The starting design is a 121-residue nanobody, modelled against a DUF2249 domain-containing protein from Rhizobium. All structures and binding effects here are evaluated in silico, and none is measured.

Target sequence: MTVVEDHILKLDVREIPRVERHPRIFGMLNSLLPDYQLILTVDHDPVPLYYHLEMHYDGMFGWEYLSRGPEIWEVRIRRKKHEGCNCNCGGGH

Starting nanobody: QVQLVESGGGLVQAGGSLRLSCAASGFTSSLDVAAWYRQAPGKEREWVAAILLNDGRTRYADSVKGRFTISRDNAKNTVYLQMNSLKPEDTAVYYCNVLSFRDVLSRDFYWGQGTQVTVSA

Computed backbone of the complex, before any changes:
């Protein structure tokens, strides 16, 4: 299942300077292919990130808590697969 | 200081309507999203609705779609929840919450005190 293991990116924001966190998080999220996921580790519940993704990305990402603290929070953020893609799959991009 | 004040709760018969308000003050940065949550006795707090304050896009929990409408008045820094066709299952304390996207890892949550909504059969 090596392909499945390649579907998982990890980021521990506790190890990152505060000014770099936003670019690193969105850089990784914007690069996710369908069914790829980012596992984000933080020291609190990142509620603003949840709403940002839900509202600005129009439900493109799934959100699942893997750990709910109190000291270590882990969230799985998965790029959703497009259901029944009938777009220009036979056309150019 | 940041303050959120919910109001508009009360006792209403099933099938009735209520309009909740959430007045926000004391914020030093622009707010990006407002949301309503509710908590019934003995249950976990559940999300009800959210609105982007910039452009008015909305999202609703399935249990309230078609019955509840979230809206905002940015000039008054106020968010509303219009609740129609109320059911006894809607009985809860309703809380509003506002957030800024300036730091998506911010610890700053802004909760109000809540307003009680009771729907009698």
């Amino acid at each position: 299942m090596t392909v499945v293991e390649d579907h998982i990116l990890k980021l521990d924001v506790r190890e990152i300077p505060r000014v770099e966190r936003h670019p690193r998080i969105f850089g990784m999220l914007n690069s996710l292919l369908p069914d790829y996921q980012l596992i984000l580790t933080v020291d609190h519940d990142p509620v603003p990130l949840y709403y940002h993704l839900e509202m600005h990305y129009d439900g493109m990402f799934g959100w699942e808590y893997l750990s709910r603290g109190p000291e270590i929070w882990e969230v799985r953020i998965r790029r959703k697969k497009h259901e029944g893609c009938n777009c220009n799959c036979g056309g150019g991009h | 200081q940041v303050q959120l004040v919910e109001s508009g709760g009360g006792l209403v018969q099933a099938g009735g309507s209520l309009r909740l308000s959430c007045a926000a003050s004391g914020f030093t940065s622009s707010l990006d999203v407002a949301a309503w949550y509710r908590q019934a006795p003995g249950k976990e707090r559940e999300w009800v609705a959210a609105i982007l304050l910039n452009d008015g896009r909305t999202r609703y929990a399935d249990s309230v779609k078609g019955r509840f409408t979230i809206s905002r008045d940015n000039a008054k820094n106020t968010v509303y929840l219009q609740m129609n066709s109320l059911k006894p299952e809607d009985t809860a304390v309703y809380y509003c919450n506002v957030l800024s996207f300036r730091d998506v890892l911010s610890r700053d949550f802004y909760w109000g005190q809540g307003t009680q909504v009771t729907v009698s059969a």

Residues are numbered sequentially along each chain, not by an antibody scheme. The nanobody lies against a target helix, with V33 (CDR1), Y37 and W47 (framework), A50 (CDR2) and L99 (CDR3) gathered around the target's Y51. Further along CDR3, V104 and L105 meet a largely hydrophobic patch, and R107 reaches the target loop carrying D43 and H44. Each mutant is compared with the parent sequence, meaning the best design so far.

## Mutant 1: A35R and L52E

A35 in CDR1 has no steady target contact, while L52 in CDR2 packs against the target's M55. The pair A35R and L52E gives a predicted loss of affinity, and the parent stays. No reliable pose emerges. Either new charge may be hard to accommodate near a nonpolar surface.

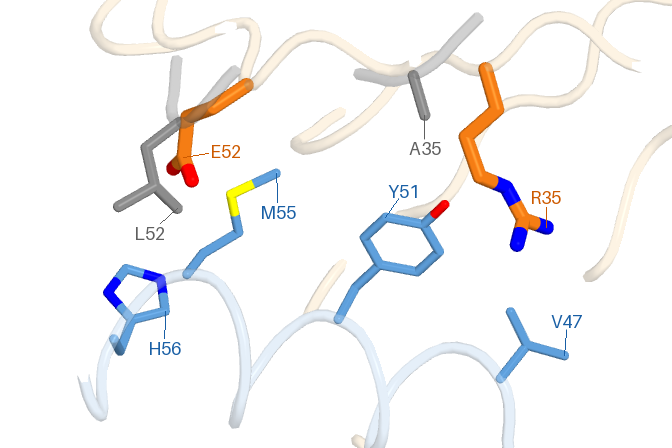
L52E and A35R near the target's Y51 and M55, with old side chains gray, new ones orange and target residues blue. In every panel, a dashed line is a polar contact in that particular model; some don't hold up in repeat predictions, and the text doesn't count them.

## Mutant 2: L105I and R107P

In CDR3, L105 packs against the target's V13, R21 and I25, and R107 forms a salt bridge with its D43. Relative to the parent, L105I with R107P seems to disfavor the modelled complex, so both are dropped. The binding mode is uncertain. Proline removes the charge and constrains the backbone, but isoleucine's shape could also matter.

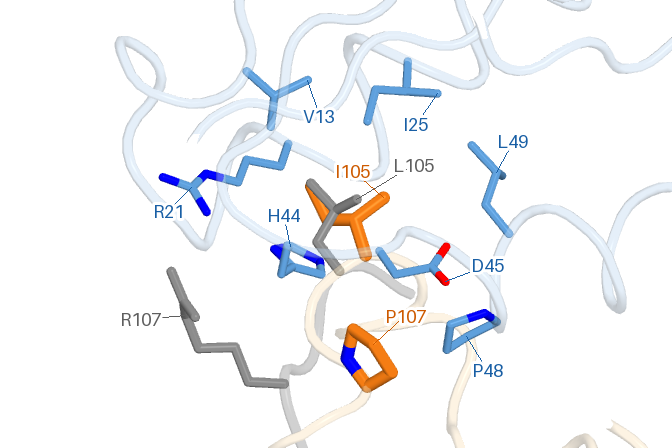
L105I and R107P with the target's V13, R21, I25 and H44.

## Mutant 3: A50I and F109R

A50 in CDR2 touches the target's Y51 and M55, and F109 in CDR3 rests on its V47 and P48. What A50I with F109R does to predicted binding is reduce it, and the parent is kept. The mutant cannot be placed with confidence. Crowding at 50 and a lost ring at 109 are both plausible causes.

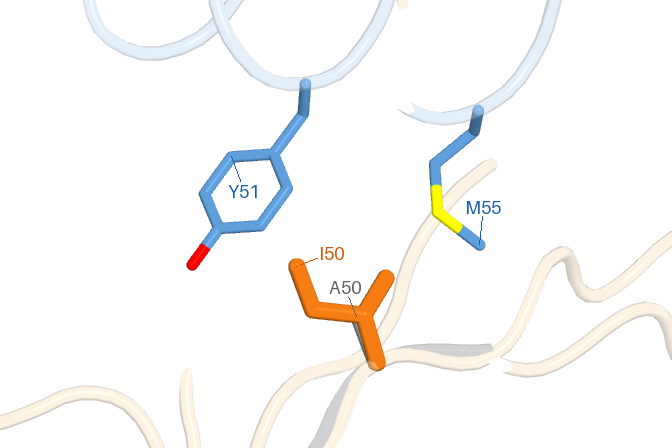
A50I, laid onto the parent's pose, beside the target's Y51 and M55.

## Mutant 4: L99I

L99 in CDR3 lies against the target's P48 and Y51. With L99I, predicted binding weakens, so leucine stays. No dependable pose results. Isoleucine is the same size but branches closer to the backbone, which this site may tolerate poorly.

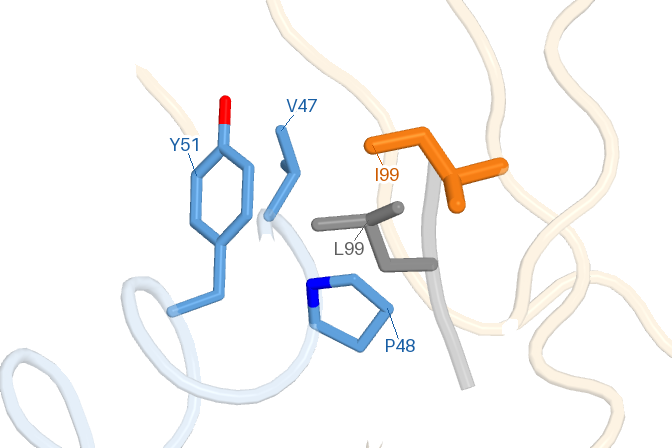
L99I beside the target's V47, P48 and Y51.

## Mutant 5: S100R

S100 in CDR3 makes no consistent contact with the target. S100R brings a predicted affinity loss and is discarded. Its pose is unresolved, and the contacts offer no explanation.

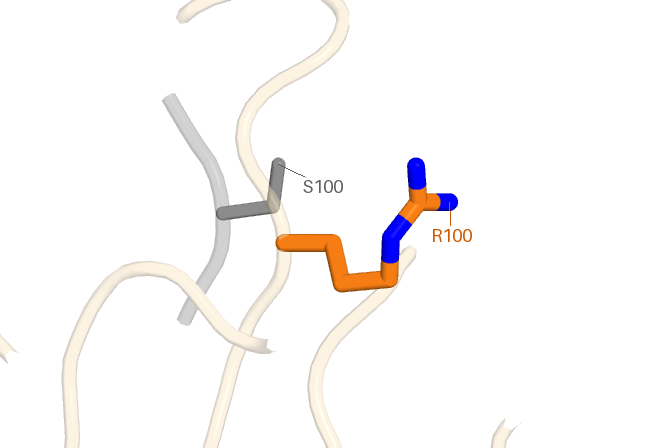
S100R, with no target residue close enough to be drawn.

## Mutant 6: D103L

D103 in CDR3 only grazes the target's P48. Compared with the parent, D103L appears to disfavor complex formation in the prediction, and aspartate remains. No trustworthy pose is found. Aspartate often stabilizes turns, so leucine might unsettle the loop.

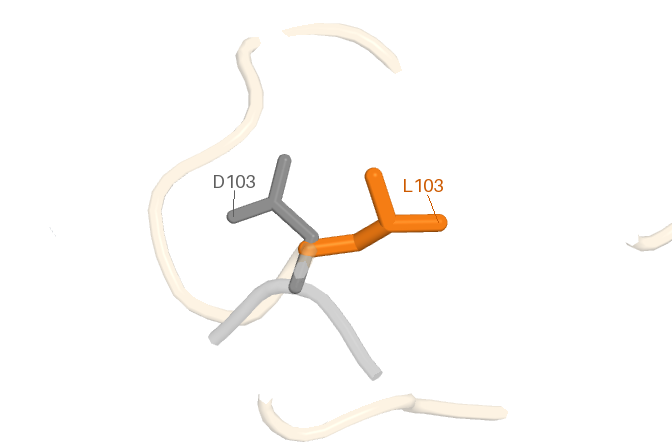
D103L, with no target residue within drawing range.

## Mutant 7: F101L

F101 in CDR3 packs against the target's H52 and H56. The computed effect of F101L is to improve binding, and this mutant becomes the parent sequence. Leucine keeps the target's H52 and trades H56 for P48. A smaller, more flexible hydrophobic group probably fits this stretch of helix better.

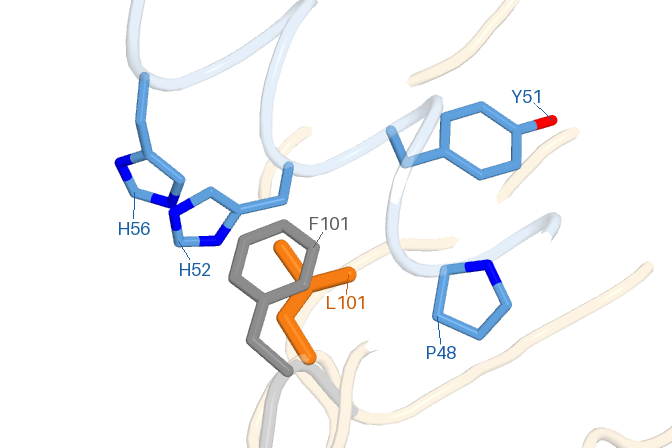
F101L with the target's P48, Y51, H52 and H56.

## Mutant 8: V33I and S100T

V33 in CDR1 contacts the target's Y51, and S100 in CDR3 now brushes its P48. With V33I and S100T, modelled binding weakens, and neither is kept. The pose is uncertain. Each mutation adds just a methyl group, so space may be tight at one site or both.

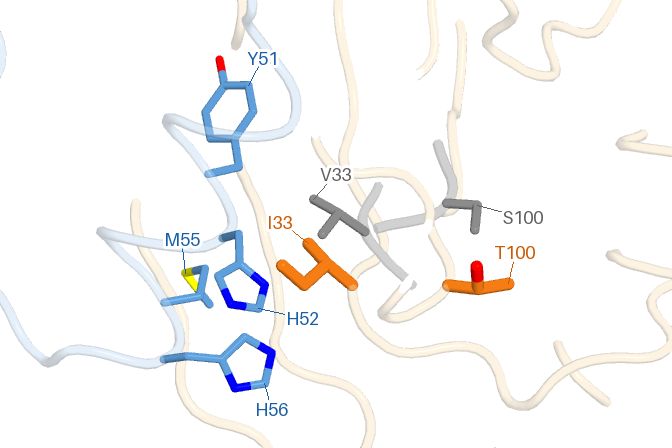
V33I and S100T near the target's Y51, H52 and M55.

## Mutant 9: R107H

R107 in CDR3 pairs with the charge of the target's D43, hydrogen-bonds to that residue's backbone and leans on H44. For R107H the prediction is a loss of affinity, so arginine stays. There is no convincing pose to inspect. Histidine is shorter and mostly neutral, which likely makes it a poor partner for D43.

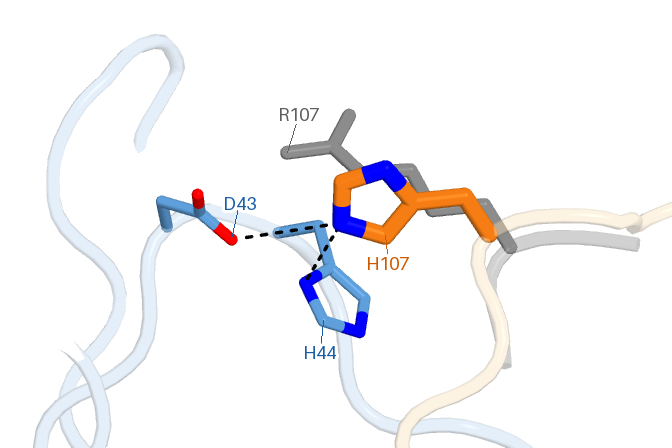
R107H beside the target's D43 and H44.

## Mutant 10: L105F and F109Y

Both sites are in CDR3. L105 sits against the target's V13, R21 and I25, while F109 has no steady contact in this parent. Together, L105F and F109Y seem to favor the modelled complex, and both enter the parent sequence.

F105 retains leucine's contacts, including a backbone hydrogen bond to the target's H44, and also reaches V42 and L49. Y109 hydrogen-bonds to the backbone of the target's D45 and packs on V47, while the binder's V104 picks up the target's P48. A better-filled pocket and a new hydroxyl could each contribute.

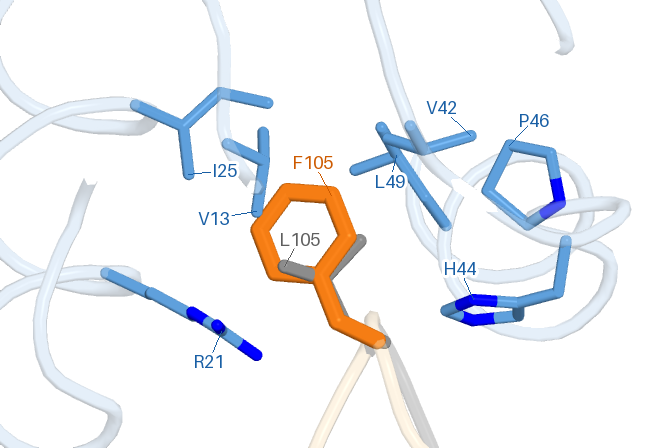
L105F among the target's V13, R21, I25, V42 and L49.

## Mutant 11: L101Y and F105L

In CDR3, L101 touches the target's P48 and H52, and F105 occupies the pocket around its I25 and V42. What L101Y with F105L does to predicted binding is reduce it sharply, and the parent stands. No reliable pose is obtained. The pair restores a ring at 101 and removes one at 105, so crowding and underfilling may both be involved.

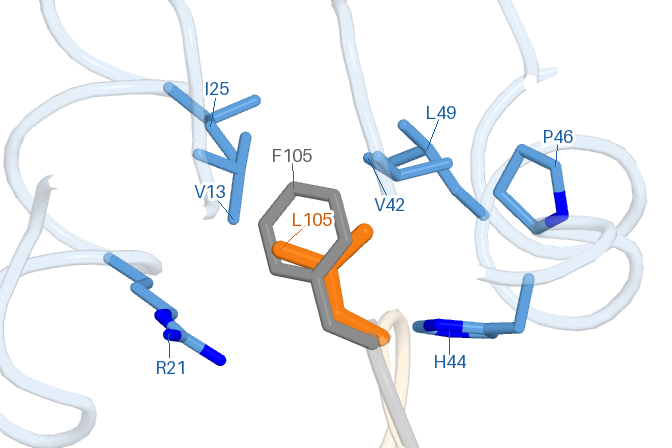
F105L among the target's V13, R21, I25, V42 and L49.

## Mutant 12: S29A and R57K

S29 in CDR1 has no steady target contact, and R57 in CDR2 hydrogen-bonds to the backbone of the target's M55. With S29A and R57K, predicted binding improves, and both are carried forward. K57 keeps the hydrogen bond and adds a salt bridge to the target's D58, while the binder's L52 gains contact with the target's H56. A29 still makes no lasting contact, so lysine is the likelier cause, though it is not tested alone.

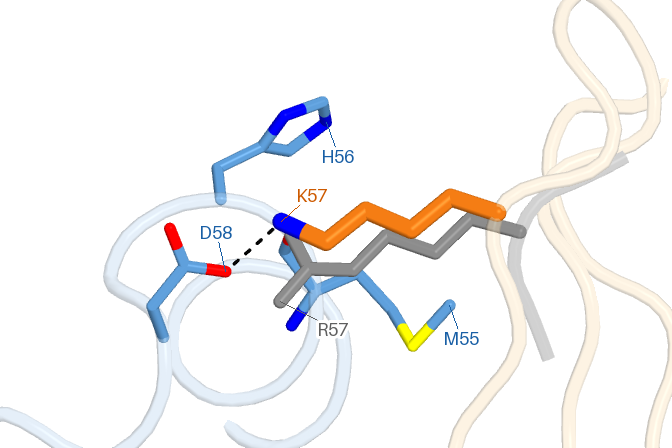
R57K with the target's M55, H56 and D58.

## Mutant 13: L52D and R107D

L52 in CDR2 packs against the target's M55 and H56, and R107 in CDR3 bridges to its D43. The L52D and R107D mutant shows a predicted affinity loss and is set aside. D52 scarcely reaches the target. D107 still touches the target's H44, but the salt bridge is gone. Lost packing and repulsion from the target's D43 are both reasonable explanations.

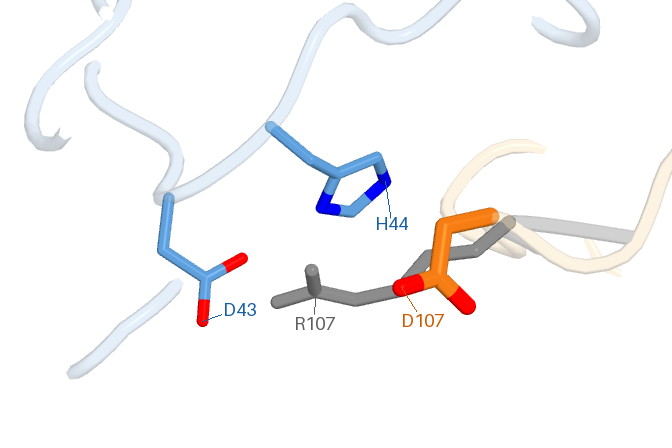
R107D beside the target's D43 and H44.

## Mutant 14: A50W and F105I

A50 in CDR2 touches the target's Y51, and F105 in CDR3 reaches as far as its L40, V42 and L49. Relative to the parent, A50W with F105I appears to strongly disfavor the computed complex, and neither is retained.

I105 loses those three partners. W50 still meets the target's Y51 and L101 gains its M55, but the binder's W47, L52 and K57 each lose an interaction. Tryptophan may displace its neighbors while isoleucine leaves the pocket partly empty.

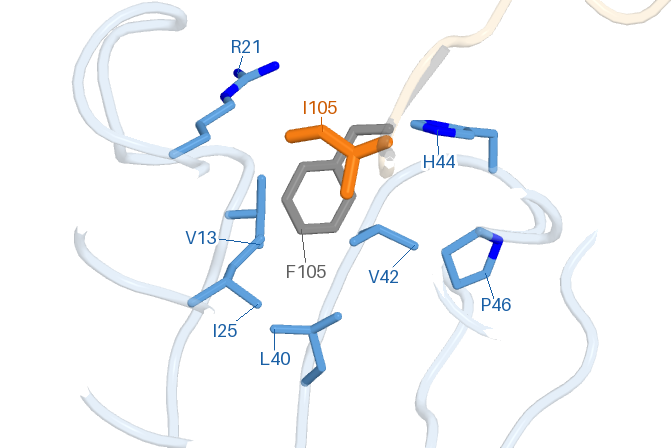
F105I among the target's V13, R21, I25, L40 and V42.

## Mutant 15: L52R and L99A

L52 in CDR2 rests on the target's M55 and H56, and L99 in CDR3 on its P48 and Y51. The predicted effect of L52R with L99A is to improve binding greatly, and this mutant becomes the parent.

R52 keeps only the target's M55, and A99 only its Y51. The binder's N97 now packs against and hydrogen-bonds to Y51, and V33 gains M55. Meanwhile the binder's W47 and A50 lose Y51, and F105 loses the target's L49. Alanine may make room for Y51 to settle against N97, while arginine's long stem preserves nonpolar packing. Their separate contributions are unknown.

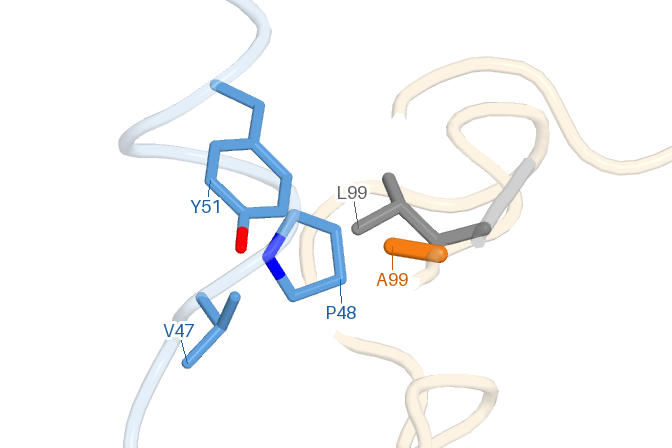
L99A beside the target's V47, P48 and Y51.

## Mutant 16: R107L

R107 in CDR3 still holds the target's D43 by a salt bridge and a hydrogen bond, and packs on H44. With R107L, predicted binding weakens greatly, so the parent is unchanged. Leucine keeps the packing but loses both links to D43. The binder's D103, F105 and S106 also lose interactions with the target's H22, L40 and H44, respectively. Arginine thus appears to anchor the surrounding loop.

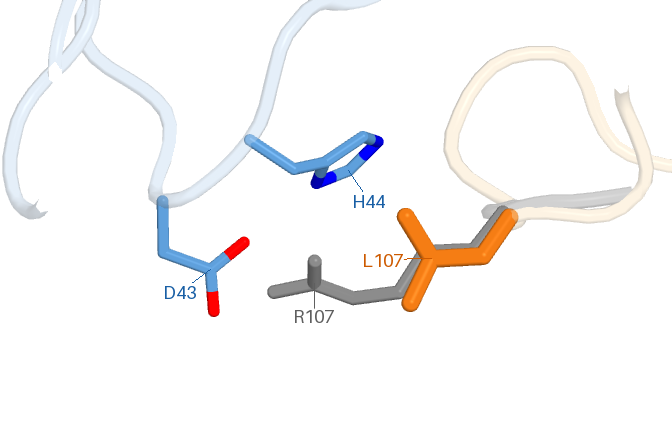
R107L beside the target's D43 and H44.

## What this target wants

The best design is mutant 15, which carries S29A, L52R, R57K, L99A, F101L, L105F and F109Y. It has a confidently modelled interface and is predicted to bind far better than the start.

Final nanobody: QVQLVESGGGLVQAGGSLRLSCAASGFTASLDVAAWYRQAPGKEREWVAAIRLNDGKTRYADSVKGRFTISRDNAKNTVYLQMNSLKPEDTAVYYCNVASLRDVFSRDYYWGQGTQVTVSA

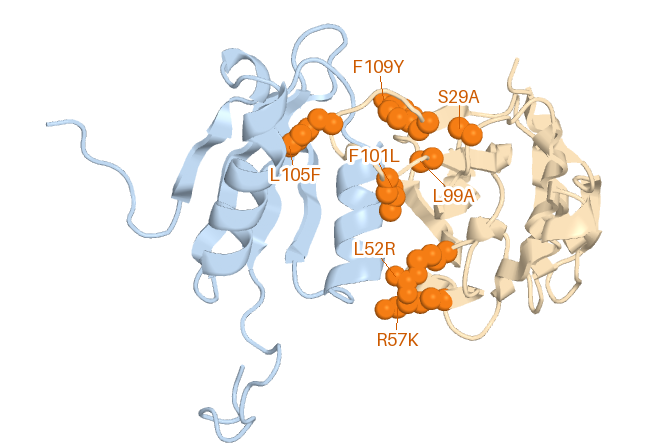
The final complex, with the target pale blue, the binder pale orange and the side chains that differ from the start as orange spheres.

The predictions favor an interface carried largely by CDR3. Hydrophobic V104 and aromatic F105 cover the target's patch around V13, I25, F26 and V42. R107 supplies a long, positive side chain for the target's D43, and Y109 offers a hydroxyl to the backbone of its D45.

Along the target helix, the predictions favor modest side chains: leucine at binder position 101, alanine at 50 and, in combination with R52, alanine at 99. The binder's Y37 and N97 hydrogen-bond to the target's Y51. In CDR2, long basic residues at 52, 57 and 59 lie against the target's M55, with K57 pairing with its D58 and R59 with its E54.

The clearest things to avoid are replacing R107 and introducing L99I, S100R or D103L. Bulk at 50, acids at 52 and smaller side chains at 105 also look unfavorable, although each is tested only alongside another mutation.